# Shaping a minibinder against an AhpD family protein

The target is an alkylhydroperoxidase AhpD family core domain-containing protein from Pseudomonadota. Its binding site is largely helical, with nonpolar and aromatic side chains bordered by charged ones and by a loop near the N-terminus. The binder has 72 residues, and a short loop joins its helix 1 to helix 2, which lies along the site. Every structure and outcome here comes from prediction, with no binding measured.

Target sequence: MQTKPISAPQAAPEGYAALRSVETYVRNCGLPFSLIELVKMRASQINGCAYCLAMHSKDARKHGETEERLYLLNAWRESSLYTPAEKAALAWTETLTLMAQRGDAHPDFGFLRQHFSDKEIVDLTILIGMINLWNRYAVGLYSEQAIARAEAA

Starting binder sequence: MTYEEQIQSYKEAIEEAKAEVERFESVAKNSGDDEVSAAASFIVMMLGLRIENLIFLKNEAEKALAEARANQ

Folding the sequences together gives this model.
């Protein structure tokens, strides 16, 4: 049984505008673009958002990200290709993205504080929430097949 | 890659993304498949955000180039 799809920007334009405001904040908050893209990529891997992965990997490579770092990202703990600060951000991304599954109510800030100020930790937290929201927006409201057919049209 | 090459790369990416916006706006308007039309509208929205990010990156590279030239 097919149901009429939702055109999300038209259905809730003020909700989209609010998301754009968060994007603008994150863009200007001072976190390096390369770190932002690693976080976006890792969350998108966990959440299975193929559109998000394709878009962010393309933009990361445009900014100088390597294919090897992108290929190894899901195994970042076992790789020397990421800095300790990058590993701290990736660990935080996994902690917050998987929080409901893990049931951990009190994540440890210790590794983060070795590499990031309190403001940067809050900014990372906002970024992680934002990309998870976009992943849910994309995966929850649109089928992969519909996106693929639109891209082919 | 030099700053000049980065700036040019971002300019090209911006123009490519703008052309894709026009294409997907047409798909959204003209598709007889409601699911495809809705997905094309989503793609237009995401391309808009991507363009904003690319413009920011271009502007940052332009600032870095200006700083490098001032320090020579």
């Amino acid at each position: 049984m097919q149901t009429k799809p939702i055109s999300a920007p038209q259905a809730a334009p003020e909700g989209y505008a609010a998301l754009r405001s968060v994007e603008t904040y994150v863009r200007n908050c001072g976190l390096p673009f390369s770190l932002i893209e690693l976080v976006k990529m890792r969350a998108s891997q966990i959440n299975g958002c193929a559109y998000c992965l394709a878009m962010h990997s393309k933009d990361a490579r445009k900014h100088g990200e390597t294919e090897e770092r992108l290929y190894l990202l899901n195994a970042w703990r076992e790789s020397s290709l990421y800095t300790p600060a990058e590993k701290a951000a990736l660990a935080w991304t996994e902690t917050l993205t998987l929080m409901a599954q893990r049931g951990d109510a009190h994540p440890d800030f210790g590794f983060l504080r070795q590499h990031f100020s309190d403001k940067e930790i809050v900014d990372l937290t906002i970024l992680i929430g934002m990309i998870n929201l976009w992943n849910r927006y994309a995966v929850g409201l649109y089928s992969e097949q519909a996106i693929a057919r639109a891209e082919a049209a | 890659m030099t700053y000049e090459e980065q700036i040019q790369s971002y300019k090209e990416a911006i123009e490519e993304a703008k052309a894709e916006v026009e294409r997907f706006e047409s798909v959204a308007k003209n598709s007889g498949d409601d699911e495809v039309s809705a997905a094309a509208s989503f793609i237009v929205m995401m391309l808009g955000l991507r363009i904003e990010n690319l413009i920011f990156l271009k502007n940052e590279a332009e600032k870095a180039l200006a700083e490098a030239r001032a320090n020579q």

Each variant carries one or two substitutions in the binder and is compared with the current lead, the best design up to that point.

## The two ends of helix 2

The first variant has aspartate in place of both Glu52 and Asn53. In the starting design, Glu52 forms salt bridges with target Arg20 and Arg27, and Asn53 hydrogen-bonds to the same Arg27. The change seems to help predicted binding, and this variant becomes the current lead. Asp52 keeps the bridge to Arg20, while Asp53 takes over Arg27 and rests against target Phe33. Giving each arginine its own carboxylate may outweigh the proximity of Asp53 to target Glu23, Glu37 and Asp59, although neither substitution is tested alone.

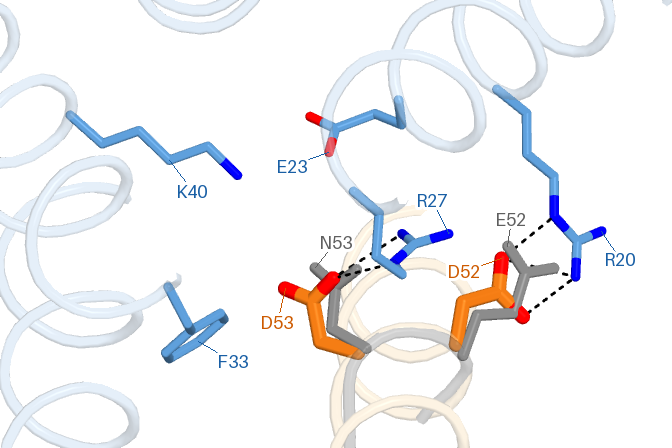
Aspartate in place of binder Glu52 and Asn53, with old side chains in gray, new ones in orange, and target residues including Arg20, Arg27 and Phe33 in blue. Each close-up shows one of several predicted models, with close polar atoms joined by dashes; the discussion ignores those that don't recur across predictions.

At the other end of the helix, the next variant puts aspartate in place of Glu35 and methionine in place of Ala39. Glu35 touches target Pro5 and pairs with Arg149, while Ala39 sits against target Ala146 and Ile147. Predicted binding trails that of the current lead. Asp35 keeps both partners and Met39 additionally reaches target Tyr142, so the contacts offer no clear explanation. The methionine may be too large for a position so close to the target.

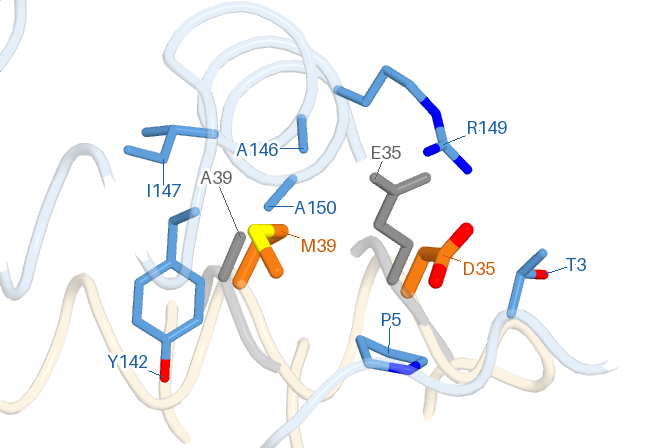
Methionine in place of binder Ala39 and aspartate in place of Glu35, with target Pro5, Tyr142, Ala146, Ile147 and Arg149.

Glutamate in place of Asp34 lengthens a side chain that lies against target Pro5. Our model suggests that this does not appreciably affect recognition of the target, so the lead is retained. Glu34 meets the same proline, with the same charge and no new partner.

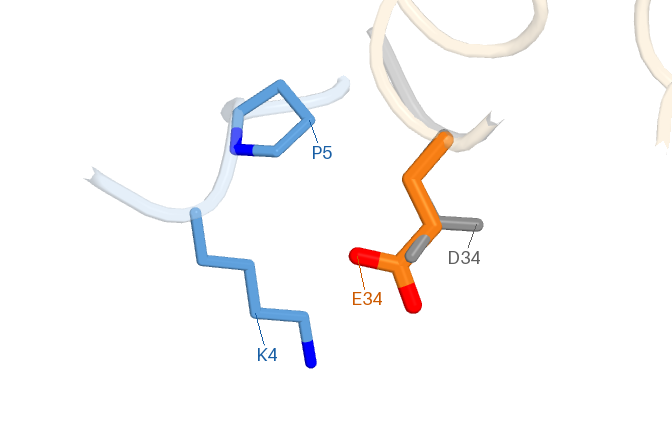
Glutamate in place of binder Asp34, beside target Lys4 and Pro5.

In the loop just before helix 2, lysine goes in place of Gly32, which has no consistent contact with the target. The substitution appears to have no effect on modelled binding and is not kept. The lysine also finds no steady partner, so its charge probably contributes little to the interface.

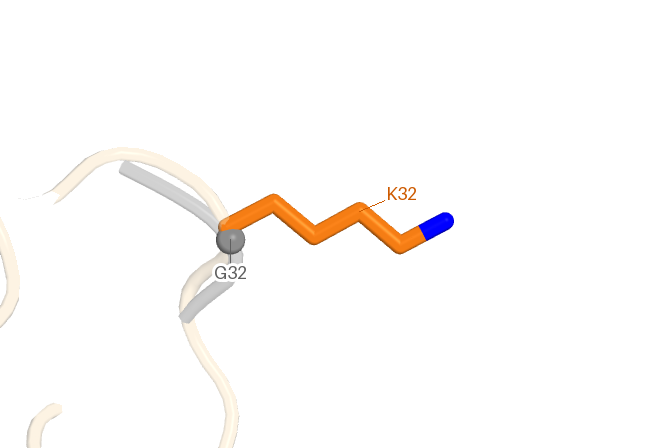
Lysine in place of binder Gly32, with no target residue near enough to be drawn.

## Along the binding face of helix 2

Binder Arg50 lies against target Met55, Lys58 and Asp59, attracted to the aspartate but close to the like charge of the lysine. Glutamine in place of Arg50 seems to make little difference to predicted binding, and arginine stays. Gln50 hydrogen-bonds to Asp59. Giving up a salt bridge and some packing while relieving a repulsion may be a roughly even exchange.

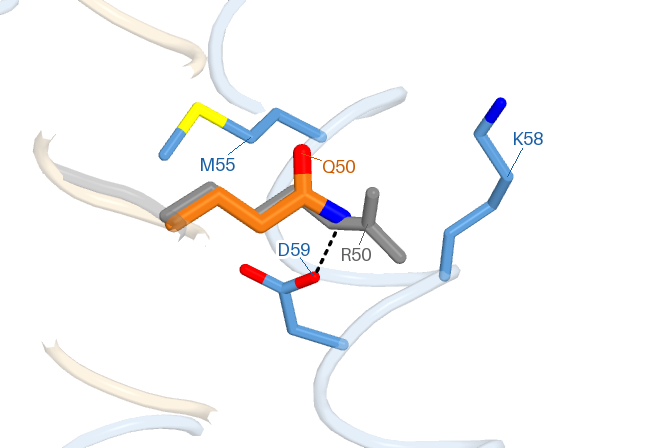
Glutamine in place of binder Arg50, with target Met55, Lys58 and Asp59.

The next variant combines arginine in place of Ala40, which only grazes target Ala150, with isoleucine in place of Leu49, which contacts target Tyr16, Arg20 and Trp134. Its computed binding falls behind that of the current lead. Arg40 now presses against Ala150, and Ile49 exchanges Arg20 for target Glu23. Elsewhere, binder Val27 loses target Ala153. The bulky arginine may shift the helices, or the β-branched isoleucine may fit less well, but the pair cannot distinguish these possibilities.

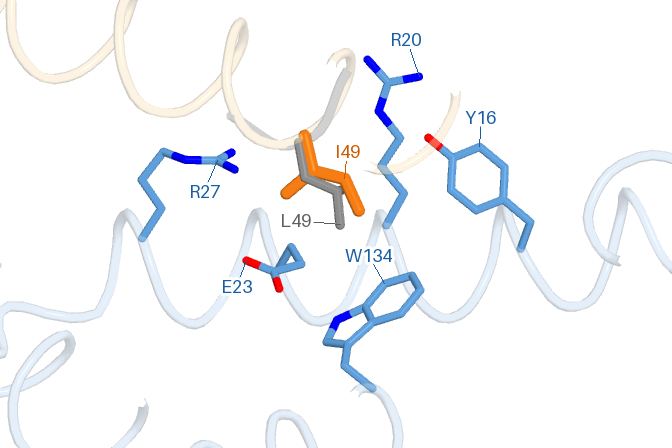
Isoleucine in place of binder Leu49, with target Tyr16, Arg20, Glu23 and Trp134.

Another variant has proline in place of Ala38 and tyrosine in place of Phe42. Ala38 touches target Pro5, while Phe42 is surrounded by target Tyr51, Tyr137, Ala138, Tyr142 and Ile147. Our model suggests that the pair hinders recognition, and it is set aside. Tyr42 keeps the same neighbors and Pro38 adds target Ser7, so lost packing at these positions is not the cause. Proline can strain a helix, and a hydroxyl is costly to bury without a partner. Either could be responsible.

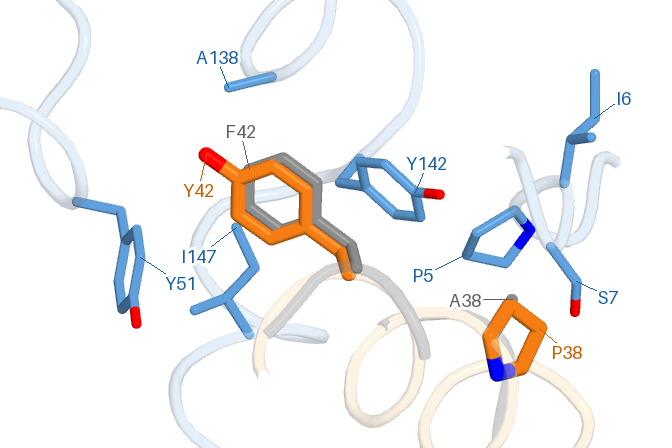
Tyrosine in place of binder Phe42 and proline in place of Ala38, with target Pro5, Ser7, Tyr51, Tyr142 and Ile147.

Valine in place of Leu49, this time as a lone substitution, shortens the side chain that meets target Tyr16, Arg20 and Trp134. It appears to leave predicted binding much as it was, and the lead is unchanged. Val49 loses Tyr16 and Arg20 but keeps Trp134 and picks up target Glu23. A smaller, β-branched residue thus seems tolerable, which casts some suspicion on Arg40 in the earlier pair.

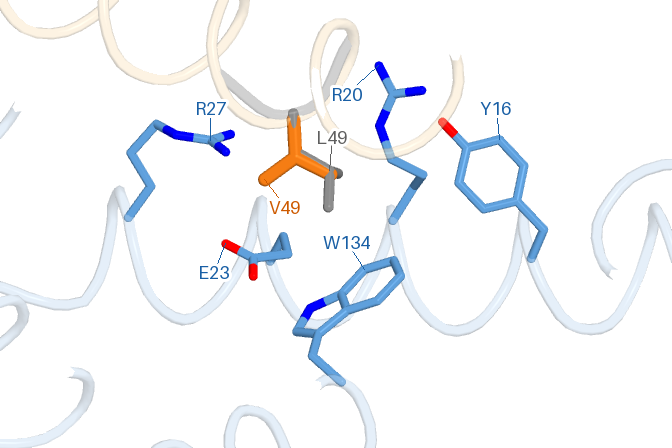
Valine in place of binder Leu49, with target Tyr16, Arg20, Glu23 and Trp134.

The following variant has aspartate in place of Ser41 and phenylalanine in place of Leu54. Ser41 only brushes target Ser7 and Pro9, and Leu54 has no steady contact. The change seems to help in the prediction, and both substitutions enter the current lead. Asp41 hydrogen-bonds to target Ser7 and Gln10 and touches Pro9, while Phe54 lies against target Asp59 and Lys62. Two nearly idle positions now engage the target, which plausibly explains the gain without showing how it is shared.

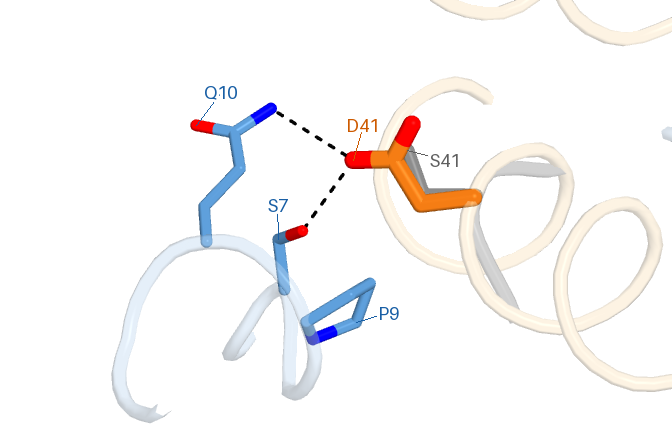
Aspartate in place of binder Ser41, with target Ser7, Pro9 and Gln10.

## Charged borders and nearby packing

Aspartate in place of Glu35 returns, now with leucine in place of Arg50. In the lead, Glu35 contacts target Pro5 and Ala146 and bridges to Arg149, while Arg50 touches target Met55 and bridges to Asp59, near Lys58. Predicted binding resembles that of the current lead, which stays in place. Asp35 retains only Pro5, and Leu50 simply rests on Asp59. Neither salt bridge seems essential, perhaps because water competes for such charges. The result also points tentatively to Met39 as the liability in the earlier Asp35 variant.

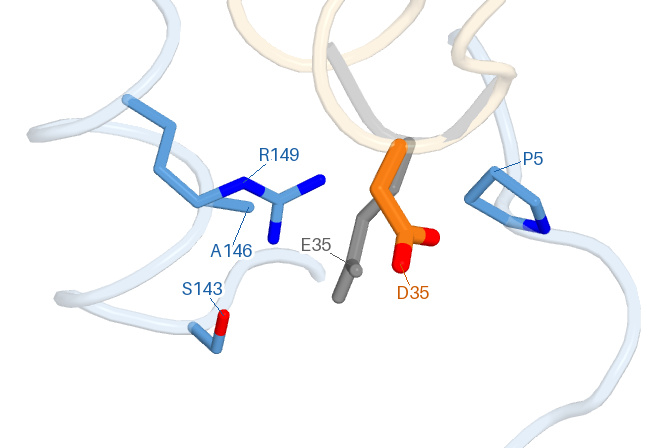
Aspartate in place of binder Glu35, with target Pro5, Ala146 and Arg149.

Next come serine in place of Asp41 and isoleucine in place of Phe56. The aspartate hydrogen-bonds to target Ser7 and Gln10, and the phenylalanine lies against target Arg27. Our model suggests that this combination hinders recognition, so it is dropped. Ser41 makes neither hydrogen bond, and Ile56 still touches Arg27. The cost could lie in the missing bonds or in the loss of a flat ring beside the arginine.

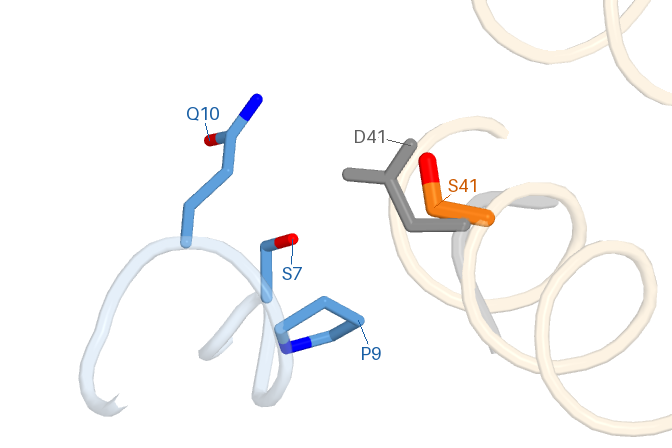
Serine in place of binder Asp41, with target Ser7, Pro9 and Gln10.

A further variant puts arginine in place of Met46 and proline in place of Asp53. Met46 nestles among target Tyr51, Met55 and Trp134, and Asp53 pairs with target Arg27 and touches Phe33. The substitutions appear to impair computed binding and are not carried forward. Arg46 keeps the methionine's neighbors and adds a salt bridge to target Glu23 and a hydrogen bond to His56. Pro53 touches Arg27 but cannot pair with its charge. The new polar contacts probably fail to repay some combination of a buried charge, a lost bridge and a proline within the helix.

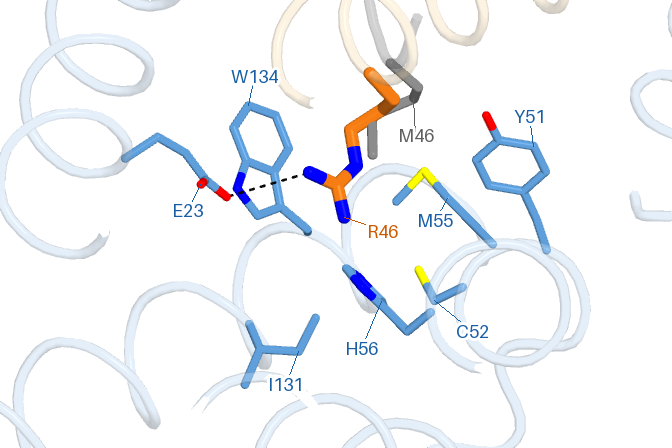
Arginine in place of binder Met46, with target Glu23, Tyr51, Met55, His56 and Trp134.

Serine in place of Asp41, the hydrogen-bonding partner of target Ser7 and Gln10, is now combined with leucine in place of Ile43, which only skims target Tyr51, Ile147, Ala150 and Glu151. The change seems to do little to predicted binding, and the lead stands. The hydrogen bonds disappear again, but Leu43 settles against Tyr51, Ala150 and Glu151. Either this packing compensates, or Asp41 matters less than its contacts suggest.

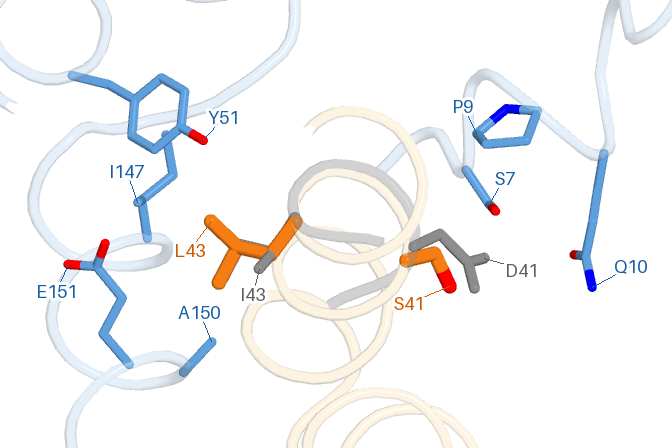
Leucine in place of binder Ile43 and serine in place of Asp41, with target Ser7, Gln10, Tyr51, Ala150 and Glu151.

Glutamine in place of Leu57 introduces a polar group where the leucine touches target Phe33 and His63. Modelled binding is on a par with that of the current lead, and leucine is retained. Gln57 keeps Phe33 and loses His63, suggesting that this peripheral position does not need a strictly hydrophobic side chain.

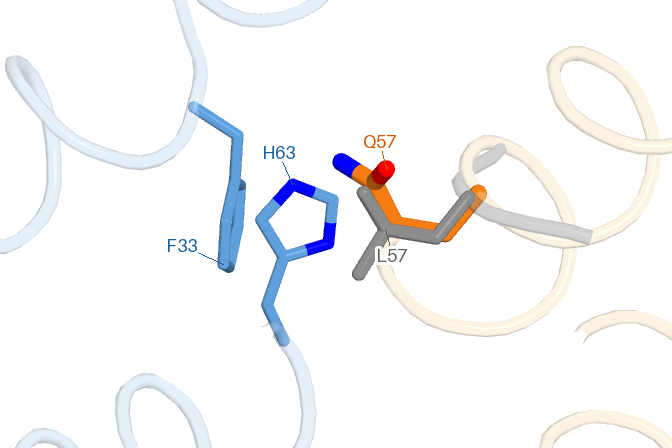
Glutamine in place of binder Leu57, with target Phe33 and His63.

## Around target Trp134 and the N-terminal loop

In the current lead, Leu49 contacts target Arg20, Glu23 and Trp134. Our model suggests that phenylalanine in place of Leu49 enhances recognition, and this variant becomes the lead. Phe49 keeps those neighbors and also reaches target Tyr16, while binder Arg50 gains a hydrogen bond to the backbone of target Met55. Because the substitution is made alone, the gain can be assigned to it. A broad ring probably fills the space between Tyr16 and Trp134 better than leucine, isoleucine or valine does.

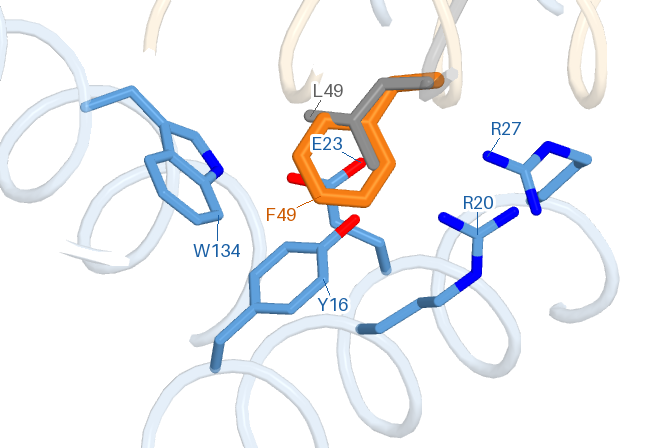
Phenylalanine in place of binder Leu49, with target Tyr16, Arg20, Glu23 and Trp134.

The next variant has glutamate in place of Ala39, which faces target Ala146 and Ile147, and asparagine in place of Met45, which lies on target Tyr16, Trp134 and Tyr137. The pair appears to impair predicted binding and is discarded. Asn45 hydrogen-bonds to Tyr16 but loses the other rings, Glu39 extends to target Tyr142, and binder Asp41 loses its bond to target Ser7. Polar groups probably suit these nonpolar surroundings poorly, and Glu39, like Met39 before it, may be too large.

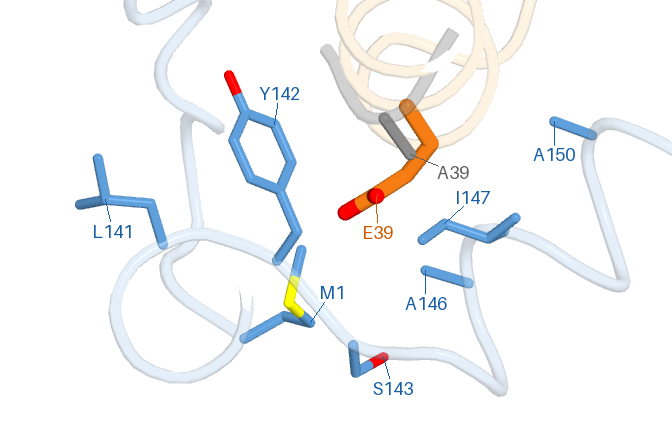
Glutamate in place of binder Ala39, with target Tyr142, Ala146 and Ile147.

Valine in place of Glu16, on helix 1, is paired with phenylalanine in place of Met46. Glu16 forms a salt bridge with target Lys58, and Met46 contacts target Tyr51, Met55 and Trp134. The change seems to hurt computed binding, leaving the lead as it was. Val16 has no steady partner. Phe46 keeps the same neighbors, but binder Arg50 loses its bond to the Met55 backbone. The missing salt bridge may be to blame, or a rigid ring may fit less comfortably than flexible methionine.

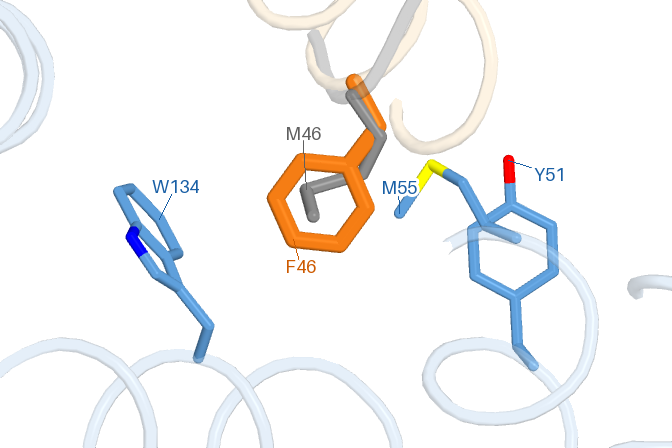
Phenylalanine in place of binder Met46, with target Tyr51, Met55 and Trp134.

Another variant carries asparagine in place of Asp41 and leucine in place of Phe54. Asp41 bonds to target Ser7 and Gln10, and Phe54 rests on target Asp59 and Lys62. Predicted binding falls far below that of the current lead, and neither substitution is kept. Asn41 holds only Ser7, and Leu54 has no steady contact. Helix 1 also loosens, as binder Ala13 loses target Lys62 and binder Glu16 loses target Lys58. Since an earlier variant tolerates the loss of Asp41, the phenylalanine may account for much of the drop, perhaps by steadying this side of the interface, but it is never changed alone.

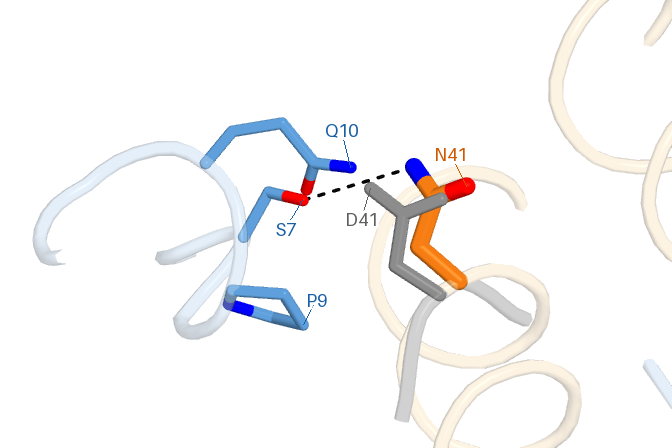
Asparagine in place of binder Asp41, with target Ser7, Pro9 and Gln10.

Lysine in place of Asp41 reverses the charge beside target Ser7 and Gln10. It comes with valine in place of Phe56, which now touches target Arg27 and Asn28. Our model suggests that the pair hinders recognition, and the lead is retained. Lys41 bonds only to Gln10, and Val56 touches only Arg27. Both variants lacking Phe56 fare worse in the predictions, hinting that the ring is useful, although both also replace Asp41.

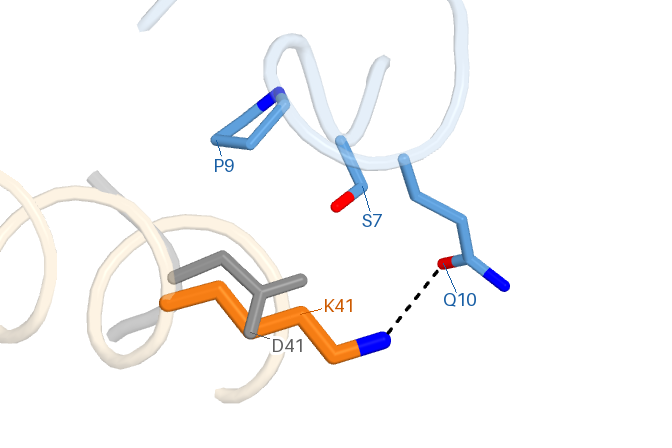
Lysine in place of binder Asp41, with target Ser7, Pro9 and Gln10.

## What the target asks of a binder

The best design is the Phe49 variant, which also carries Asp41, Asp52, Asp53 and Phe54. It is predicted to bind far better than the starting design, and its interface is modelled with confidence.

Final binder sequence: MTYEEQIQSYKEAIEEAKAEVERFESVAKNSGDDEVSAAADFIVMMLGFRIDDFIFLKNEAEKALAEARANQ

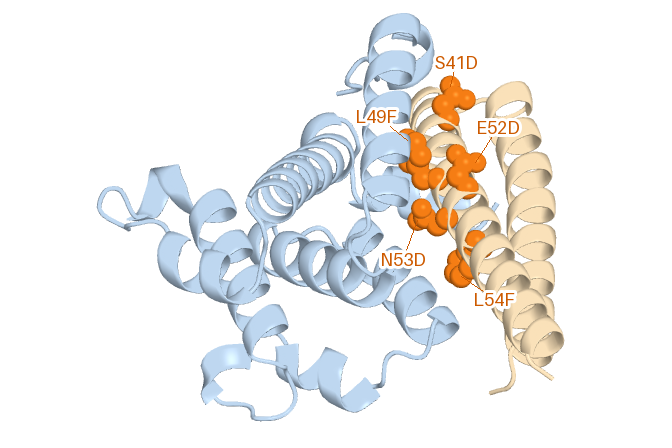
The final complex, with the target in pale blue, the binder in pale orange, and side chains that differ from the start as orange spheres.

The predictions favor a helix with a nonpolar center. Binder Phe42, Met45, Met46 and Phe49 cover the target's aromatic surface around Tyr16, Tyr51, Trp134 and Tyr137, and the clearest single lesson is the preference for phenylalanine at position 49. Evidence from paired substitutions also favors a small residue at position 39 and aromatic rings at positions 54 and 56, against target Lys62 and Arg27 respectively.

Around this center, the predictions favor short acidic side chains at binder positions 52 and 53, facing target Arg20 and Arg27. They more tentatively favor Asp41 for hydrogen bonds to target Ser7 and Gln10, and Glu16 opposite target Lys58. Binder positions 32, 34, 35, 50 and 57 tolerate the alternatives tried.

The things to avoid, each inferred from paired substitutions, are proline within helix 2, large side chains at binder positions 39 and 40, and polar or charged groups at positions 42, 45 and 46. An added contact is no guarantee of better predicted binding, and the side chains the predictions favor match both the space and the chemistry of their part of the target.